The target is a DUF47 family protein from Cryptobacteroides, possibly a single domain of it: MTILRHFRRVFSPRTHFQPIFSQQAAYIRQASAALLQMMKTDDITERKRLEKEVKMCEIQGDAMLTEFYEQLNDKFFSMLHSSDLQTVAMNIDNILDNINDSAKSVIRYMPQTIDGQLVELAEYICAEADALTLIVTGMDEMKKKFSDMTIQCDRITELEHAADETYEEYVGYIFQNETDAIELMKHKNIAEMLEATTDTAKTFSDHIRKLLLRYVVEK

The starting design is a 68-residue minibinder: DREALKLRIEIGVKLARKGPPFVPPRIIEILEELLEEARAAGDPELDEVKRQAEEALAKVREEMRRNQ

Modelled complex:
């Protein structure tokens, strides 16, 4: 009997799906931290190592989504309908996929510089990962955690708005100041992917707000 | 439920698009079964997700042939 099979028993039979979501969130936190460090380092070897770490987080997140998919109809111990659980799992995984795509683009484009606005966008993603973790932790107790989860959803919305503003201001800045058209495109594309990651996090939080309304407020 | 079937296919498509070696054969089998269920349902609301599943499966099968 392998360690993986024992691990599955701990997560499986009559368990809530919240532990799967919490593990997905943990990989997002790790990946976003690695992405932020990719933006801060000038060492190309270290940047490639960090991108590999982000890729490993994405692979592990895929394994969690696979486990969720395999177990989907085994037990119904959740207040949530199957379709709501599937939407949560997919929205969480989409965030991790966007982080991985952003990390890949940094390596693929190899920009000569990393401007502070790219660091700032990655910092917003890290803050969103923290908020996401708190939200999924509360999902087994949505009535009790309603206020706390709502605060974190509002935080994700605020971070997405800040990221959108940073992105738009940065694009304006590089169009006015960057004289190398290829470097301009590298910076713009990376910034766009980082900002899109924050929008994906907002999609998750918007769905959570609907769940809170449906299952706690409206009943 | 139609919405649940649609979402299960969407997740299966997402996993299949990751490609070998990142997609277990069992996920492909599940997606094929769900696609057959969607075809039998005859529901126009499932048309787009059926198309996506067909496309994802075809790409996985092409990749598998190339590795032979």
């Amino acid at each position: 009997m392998t360690i993986l099979r024992h691990f599955r028993r701990v997560f499986s039979p009559r368990t809530h799906f919240q532990p799967i979501f919490s593990q997905q969130a943990a990989y997002i936190r790790q990946a976003s931290a690695a992405l932020l460090q990719m933006m801060k380092t000038d060492d190309i070897t270290e940047r490639k190592r960090l991108e590999k770490e982000v890729k490993m987080c994405e692979i592990q997140g895929d394994a969690m989504l696979t486990e969720f998919y395999e177990q989907l109809n085994d037990k119904f111990f959740s207040m949530l309908h199957s379709s709501d659980l599937q939407t949560v799992a997919m929205n969480i995984d989409n965030i991790l996929d966007n982080i991985n795509d952003s990390a890949k683009s940094v390596i693929r484009y190899m920009p000569q510089t990393i401007d502070g606005q790219l660091v700032e966008l990655a910092e917003y993603i890290c803050a969103e990962a923290d908020a996401l973790t708190l939200i999924v932790t509360g999902m087994d107790e949505m009535k009790k955690k309603f206020s706390d989860m709502t605060i974190q959803c509002d935080r994700i919305t605020e971070l997405e708005h800040a990221a959108d503003e940073t992105y738009e201001e940065y694009v304006g800045y590089i169009f006015q100041n960057e004289t190398d058209a290829i470097e301009l495109m590298k910076h713009k594309n990376i910034a766009e992917m980082l900002e899109a990651t924050t929008d994906t996090a907002k999609t998750f939080s918007d769905h959570i707000r609907k769940l809170l309304l449906r299952y706690v407020v409206e009943k | 439920d139609r919405e649940a079937l649609k979402l299960r296919i969407e997740i299966g498509v997402k996993l299949a698009r990751k490609g070998p070696p990142f997609v277990p054969p069992r996920i492909i089998e599940i997606l094929e079964e769900l696609l057959e269920e969607a075809r039998a349902a005859g529901d126009p609301e499932l048309d787009e997700v059926k198309r996506q599943a067909e496309e994802a499966l075809a790409k996985v099968r092409e990749e598998m042939r190339r590795n032979q």

The site is a helical surface of the target. One part is strongly acidic, with E58, D62, D93 and D97. Beside it lie the more hydrophobic L65, Y69 and M90, bordered by polar residues such as T66, E70, N73, S83 and Q86. The binder lays its first helix across this surface, with L7, R8, I11 and L15 toward the target's Y69 and Q86, and K14 and K18 toward the acids. Its second helix adds R26, I27 and I30 near the target's T66, Y69 and E70.

All structures and changes in binding described here are computer predictions, with no laboratory measurement behind them. Each mutant is built from and compared with the reference, meaning the best design so far, which at first is the starting design.

## Mutant 1: G12T

G12T is expected to reduce affinity. The binder's G12 sits in the first helix and just grazes the target's Y69, and with threonine there the complex can no longer be modelled with confidence. Glycine has no side chain, so it may be what lets the helix approach the tyrosine ring closely. The starting design remains the reference.

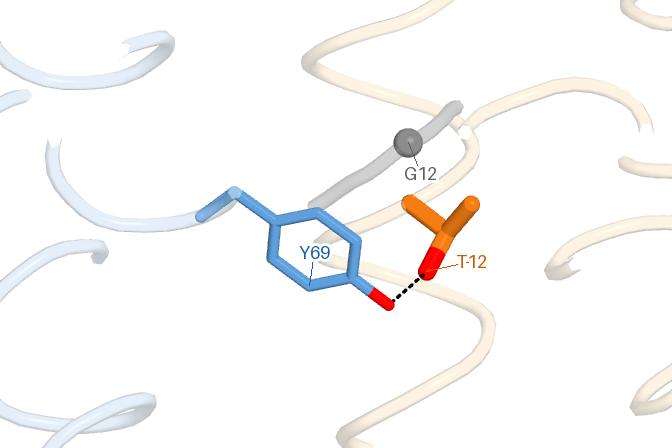
G12T beside the target's Y69, with the old side chain in gray, the new one in orange and target residues in blue. The close-ups each come from a single predicted structure, whose polar contacts are dashed; the description keeps to bonds found in a majority of the models.

## Mutant 2: E3A/A4L/K18R

Predicted affinity falls with E3A/A4L/K18R, and the changes are dropped. In the reference, the binder's E3 has no lasting contact and A4 only brushes the target's Q86, while K18 forms salt bridges with the target's E58, D62, D93 and D97. The mutant has no reliable binding mode. Arginine keeps the charge but alters its shape and reach, and leucine adds bulk near Q86. Either could matter, but the three changes cannot be separated.

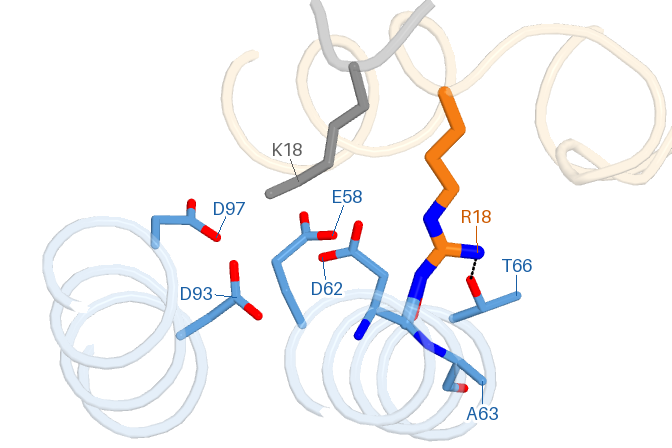
K18R among the target's E58, D62, D93 and D97.

## Mutant 3: R8N

R8N is expected to enhance affinity greatly. In the first helix, the binder's R8 lies against the target's L72 and makes hydrogen bonds involving backbone atoms with Y69 and Q86. Asparagine keeps the bond to Y69, gives up L72 and Q86, and adds a hydrogen bond to the target's N73.

Nearby, the binder's A4 picks up a backbone hydrogen bond to Q86 and its I30 comes to rest against N73, although K18 loses its salt bridge with the target's D93. A short amide can both donate and accept hydrogen bonds, and it plausibly lets both helices settle better than the long arginine does. This mutant becomes the reference.

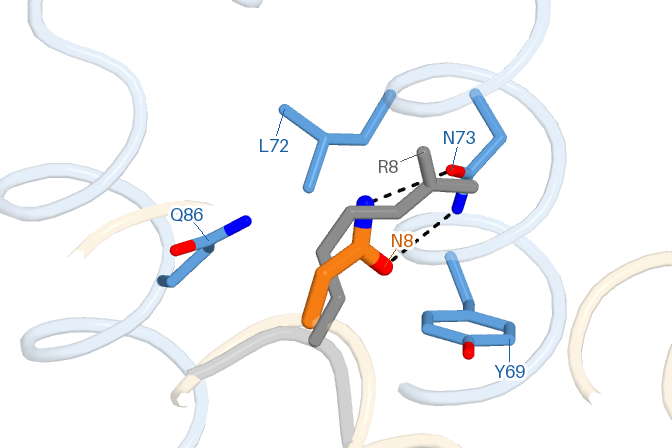
R8N with the target's Y69, L72, N73 and Q86.

## Mutant 4: E3V/E10Q/L15F

A large reduction in affinity is expected from E3V/E10Q/L15F. All three positions lie in the binder's first helix. E3 skims the target's S83 and Q86 and E10 skims M90, whereas L15 is seated against L65, T66 and Y69. The mutant cannot be placed on the target with any certainty. A rigid phenyl ring may be too large for the leucine's space, though the loss of two negative charges could also contribute. None of the changes is kept.

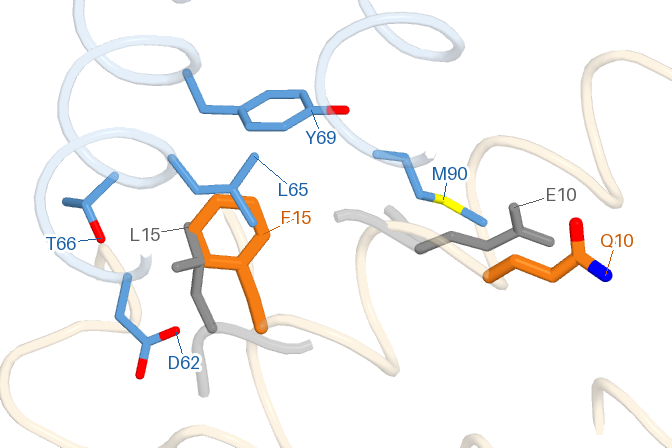
L15F and E10Q near the target's L65, T66, Y69 and M90.

## Mutant 5: E3K/G12Q/I30Y

E3K/G12Q/I30Y is expected to reduce affinity sharply, so the reference stands. The binder's E3 is peripheral, but G12 now has a backbone hydrogen bond to the target's Y69, and I30 leans on Y69 and N73 from the second helix. No dependable complex emerges for the mutant. Two of its changes add bulk around the same tyrosine, which makes crowding a reasonable guess in light of G12T, but no single change can be blamed.

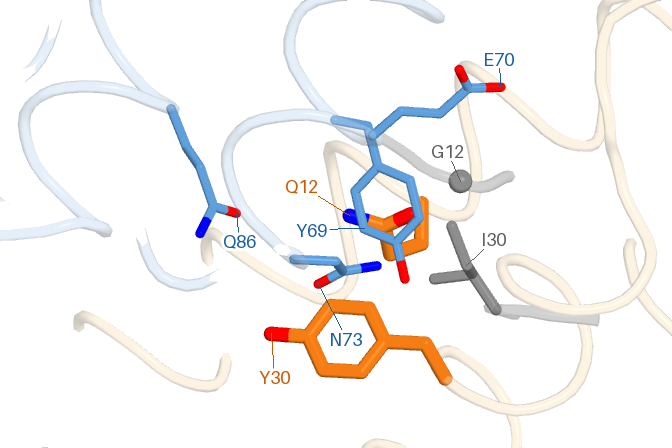
I30Y and G12Q around the target's Y69, E70, N73 and Q86.

## Mutant 6: I11G

With I11G, expected affinity drops steeply. The binder's I11 fills the middle of the site, between the target's L65, Y69, Q86 and M90. Glycine retains only faint contact with Y69 and M90, and the binder shifts.

In the new position, the binder's L7 reaches the target's M90, N8 bonds to Q86 and K18 recovers D93. However, N8 loses its hydrogen bonds to Y69 and N73, and A4 its bond to Q86. The new contacts apparently cannot make up for removing a central hydrophobic side chain, and glycine may also weaken the helix. Isoleucine stays.

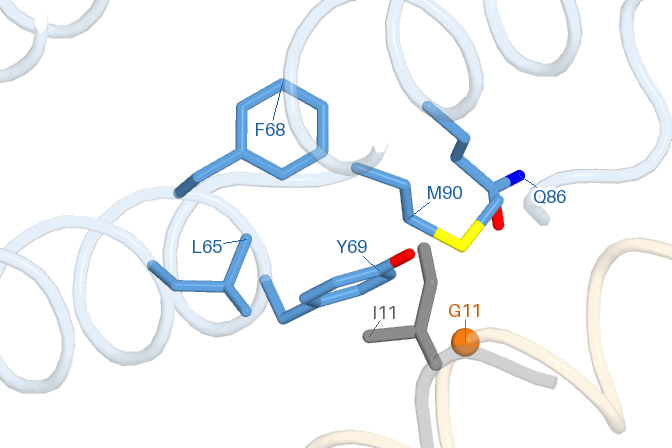
I11G facing the target's L65, F68, Y69, Q86 and M90.

## Mutant 7: K14H

K14H is expected to reduce affinity substantially and is set aside. The binder's K14 runs alongside the target's L65 and D93, forms salt bridges with D93 and D97, and hydrogen-bonds to N94. Histidine touches M90 and makes a hydrogen bond to D93, but the salt bridges and the bond to N94 are gone. Shorter than lysine and mostly uncharged at neutral pH, it seems a poor partner for this acidic patch.

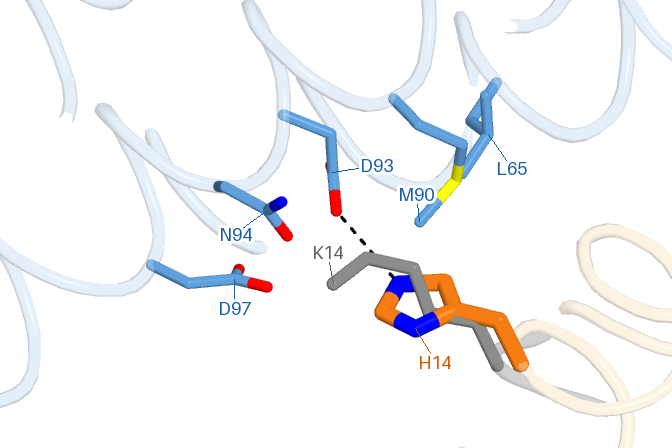
K14H with the target's L65, M90, D93, N94 and D97.

## Mutant 8: I27V

I27V is expected to enhance affinity. From the second helix, the binder's I27 contacts both T66 and Y69 of the target. Valine, one carbon smaller, keeps only Y69. A lost contact does not explain a gain, though the smaller branched side chain may fit more comfortably beside the ring. The new reference carries R8N/I27V.

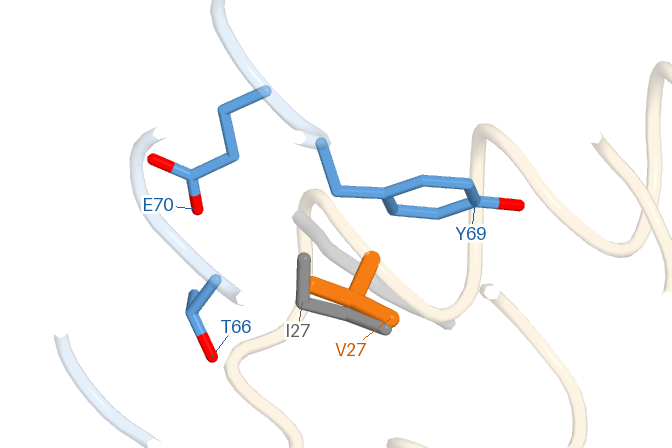
I27V next to the target's T66, Y69 and E70.

## Mutant 9: E10H/P24K/L34V

For E10H/P24K/L34V, the prediction is a large loss of affinity. The binder's P24, in the loop before the second helix, rests on the target's T66. Its E10 lies at the fringe of the target's M90, and its L34 at the fringe of Y69 and N73. The mutant's placement is too uncertain to read new contacts from. Replacing proline may loosen the loop, and valine may support the second helix less well than leucine, but neither idea is tested alone. The reference is unchanged.

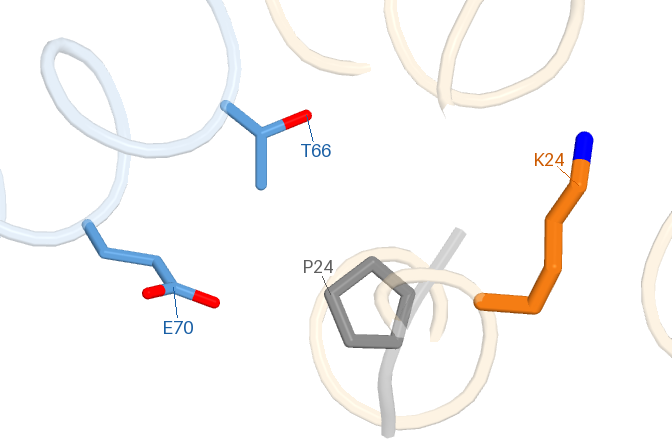
P24K near the target's T66 and E70, with the mutant laid onto the earlier design's pose.

## Mutant 10: G12M

G12M is expected to reduce affinity strongly and is discarded. As with threonine, the light contact between the binder's G12 and the target's Y69 gives way to a complex that cannot be confidently modelled. A small polar side chain and a flexible hydrophobic one have now each fared poorly as single changes, which suggests that there is simply no room here.

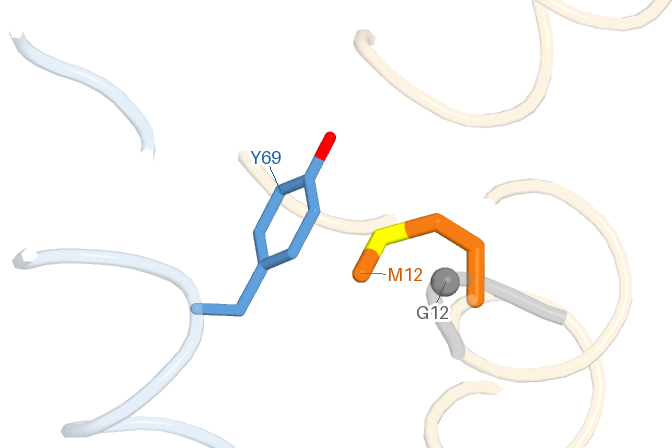
G12M beside the target's Y69.

## Mutant 11: R26M

R26M lowers the expected affinity. The binder's R26, early in the second helix, lies against the target's E70, whereas methionine hardly reaches it. The binder's I11 gains contact with the target's F68, but that does not offset the change. Although no salt bridge is modelled for R26, a positive charge near a glutamate may still be favorable. Arginine is retained.

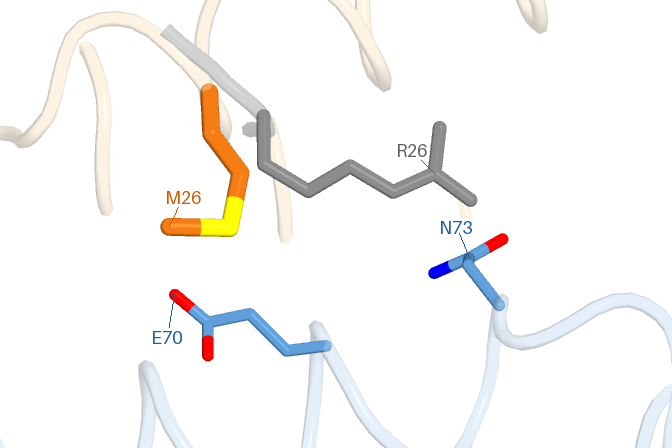
R26M near the target's E70 and N73.

## Mutant 12: E3Y

E3Y is expected to leave affinity essentially unchanged. Near the start of the binder's first helix, glutamate only brushes the target's S83, and tyrosine makes fuller contact with it. A ring laid against a small polar residue at the rim probably buries too little to matter. The change is not carried forward.

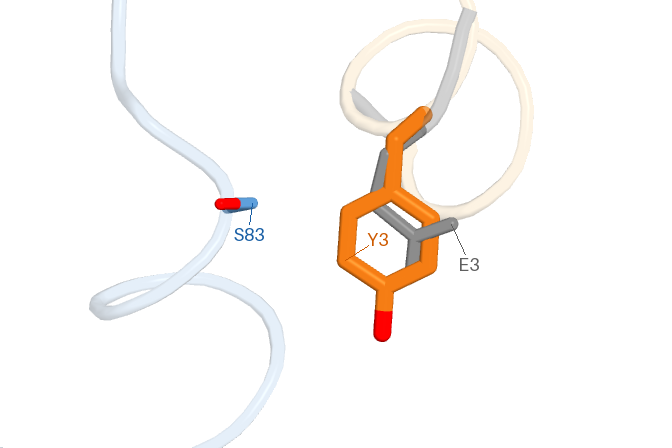
E3Y next to the target's S83.

## Mutant 13: G19L/F22H/E63A

An enhancement of affinity is expected from G19L/F22H/E63A. The binder's positions 19 and 22 are in the loop after the first helix, and position 63 is in the third helix. Of the old residues, only F22 touches the target, at I59, and none of the new ones makes a persistent contact. The binder's K18 also loses its salt bridge with the target's D97.

The contacts therefore do not account for the gain. An effect on loop shape or overall charge is possible, but it cannot be assigned to any one change. All three enter the reference.

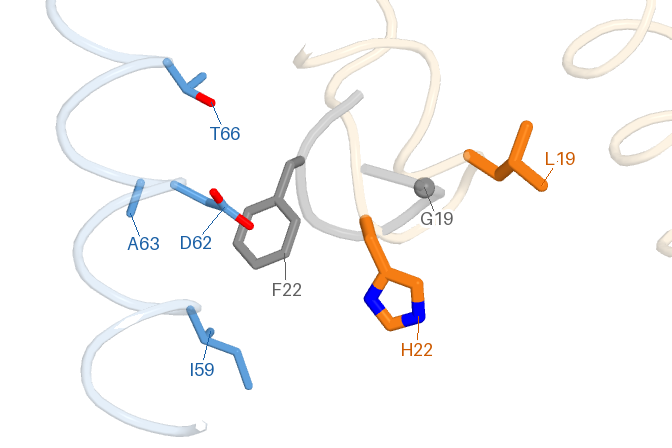
F22H and G19L near the target's I59, D62, A63 and T66.

## Mutant 14: R26L

R26L is expected to reduce affinity considerably. Leucine still lies against the target's E70, as the binder's arginine does. Elsewhere, the binder's I11 gains the target's F68 and K18 regains salt bridges with D93 and D97, while N8 loses its backbone hydrogen bond to Y69 and P24 leaves T66.

Together with R26M, this suggests that touching E70 is not enough. Both replacements are hydrophobic and uncharged, so arginine's charge or polar tip probably helps position this side of the binder. The reference keeps R26.

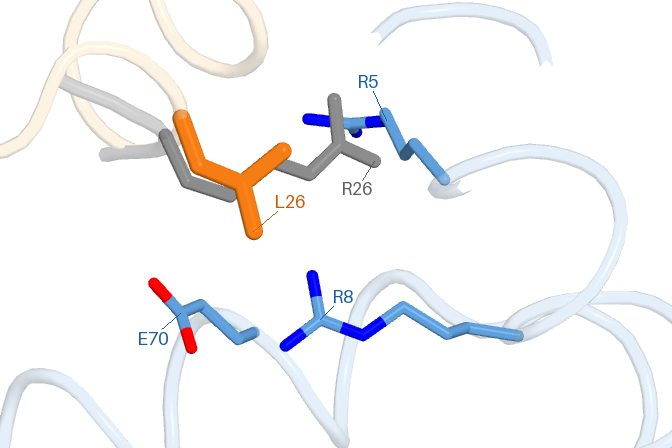
R26L with the target's R5, R8 and E70, shown with the old binder laid onto the new pose.

## Mutant 15: E33G/E37M/R39Q

Expected affinity is much lower for E33G/E37M/R39Q, which is not adopted. These positions in the binder's second helix have no regular contact with the target before or after the changes. Even so, the binder's K14 no longer lies snugly against the target's L65 and D93, while N8 gains hydrogen bonds with Y69 and Q86. The effect is presumably indirect. Glycine within a helix and the loss of charged residues could disturb the fold that presents the interface.

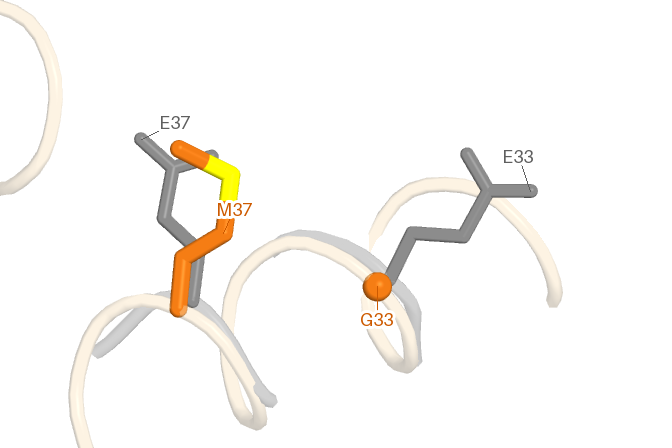
E37M and E33G, with no target residue close enough to be drawn.

## Mutant 16: K14M

K14M is expected to reduce affinity severely. In the reference, the binder's K14 lies along the target's L65, M90 and D93, and its amino group engages D93, D97 and N94. Methionine offers a similar flexible chain without the charge, and it yields no trustworthy binding mode. Taken with K14H, this points to a need for a positive charge at the end of a long side chain. Lysine stays in place.

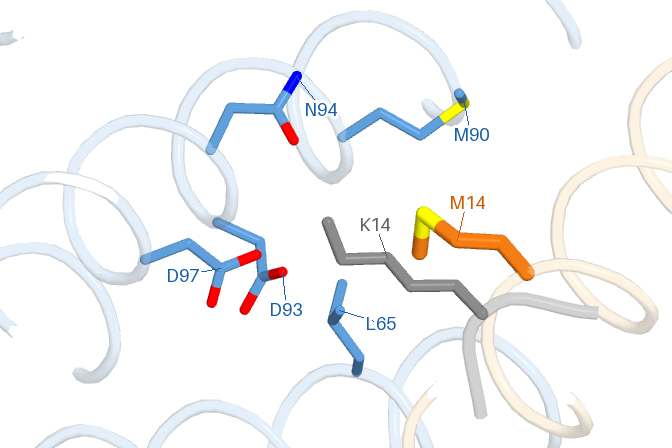
K14M with the target's L65, M90, D93, N94 and D97.

## Mutant 17: V60L

V60L makes no appreciable difference to expected affinity. The position lies in the binder's third helix, and neither side chain engages the target. The binder's K18 recovers salt bridges with the target's D93 and D97 and L19 meets D62, while P24 loses T66. These rearrangements bring no net benefit in the prediction, and the reference remains as it is.

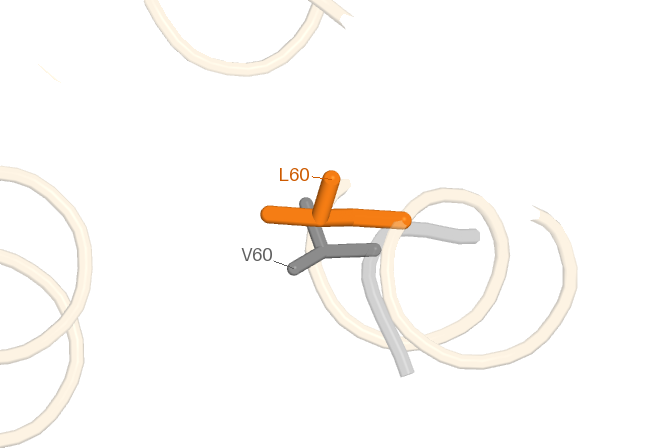
V60L, with no target residue near enough to be drawn.

## The final design

The best design overall is mutant 13, which carries R8N/G19L/F22H/I27V/E63A: DREALKLNIEIGVKLARKLPPHVPPRVIEILEELLEEARAAGDPELDEVKRQAEEALAKVREAMRRNQ

Its interface is modelled with confidence, and its expected affinity is far higher than that of the starting design.

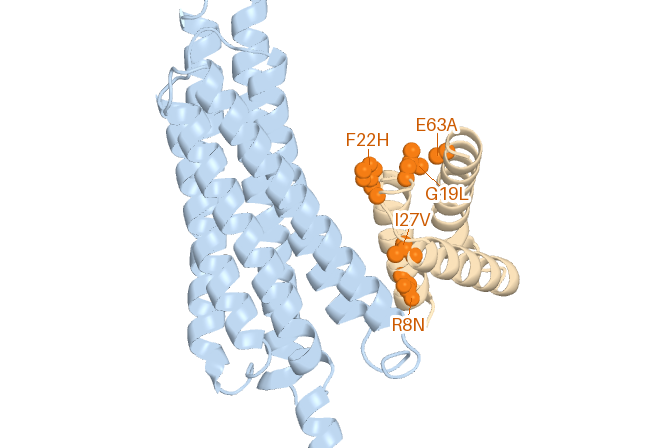
The final complex, with the target in pale blue, the binder in pale orange and the side chains that differ from the start as orange spheres.

## What this target wants from a binder

The predictions favor a hydrophobic center closely fitted around the target's Y69. The binder's I11 fills the space among L65, Y69, Q86 and M90, flanked by L7 and L15, while V27 and I30 meet the tyrosine from the second helix. Fit appears to count for more than size: position 11 needs its side chain, position 12 does best as glycine, and position 27 prefers valine to isoleucine. At position 8, a short amide that bonds to the target's N73 is strongly favored over arginine.

Around this center, the predictions favor positive charges facing the target's acids. The binder's K14 should stay with D93, D97 and N94, and R26 beside E70. K18 pairs with the target's E58 and D62, while its bridges to D93 and D97 come and go without tracking the outcome.

The changes to avoid are a side chain at position 12, a cavity at 11, and uncharged replacements at 14 or 26. Extra bulk at 15 or 30 is suspect, though it was tried only alongside other changes. Tyrosine at position 3 and leucine at 60 offer no predicted gain, yet sets of changes with little direct contact can move expected affinity either way, so the loop and supporting helices also deserve care.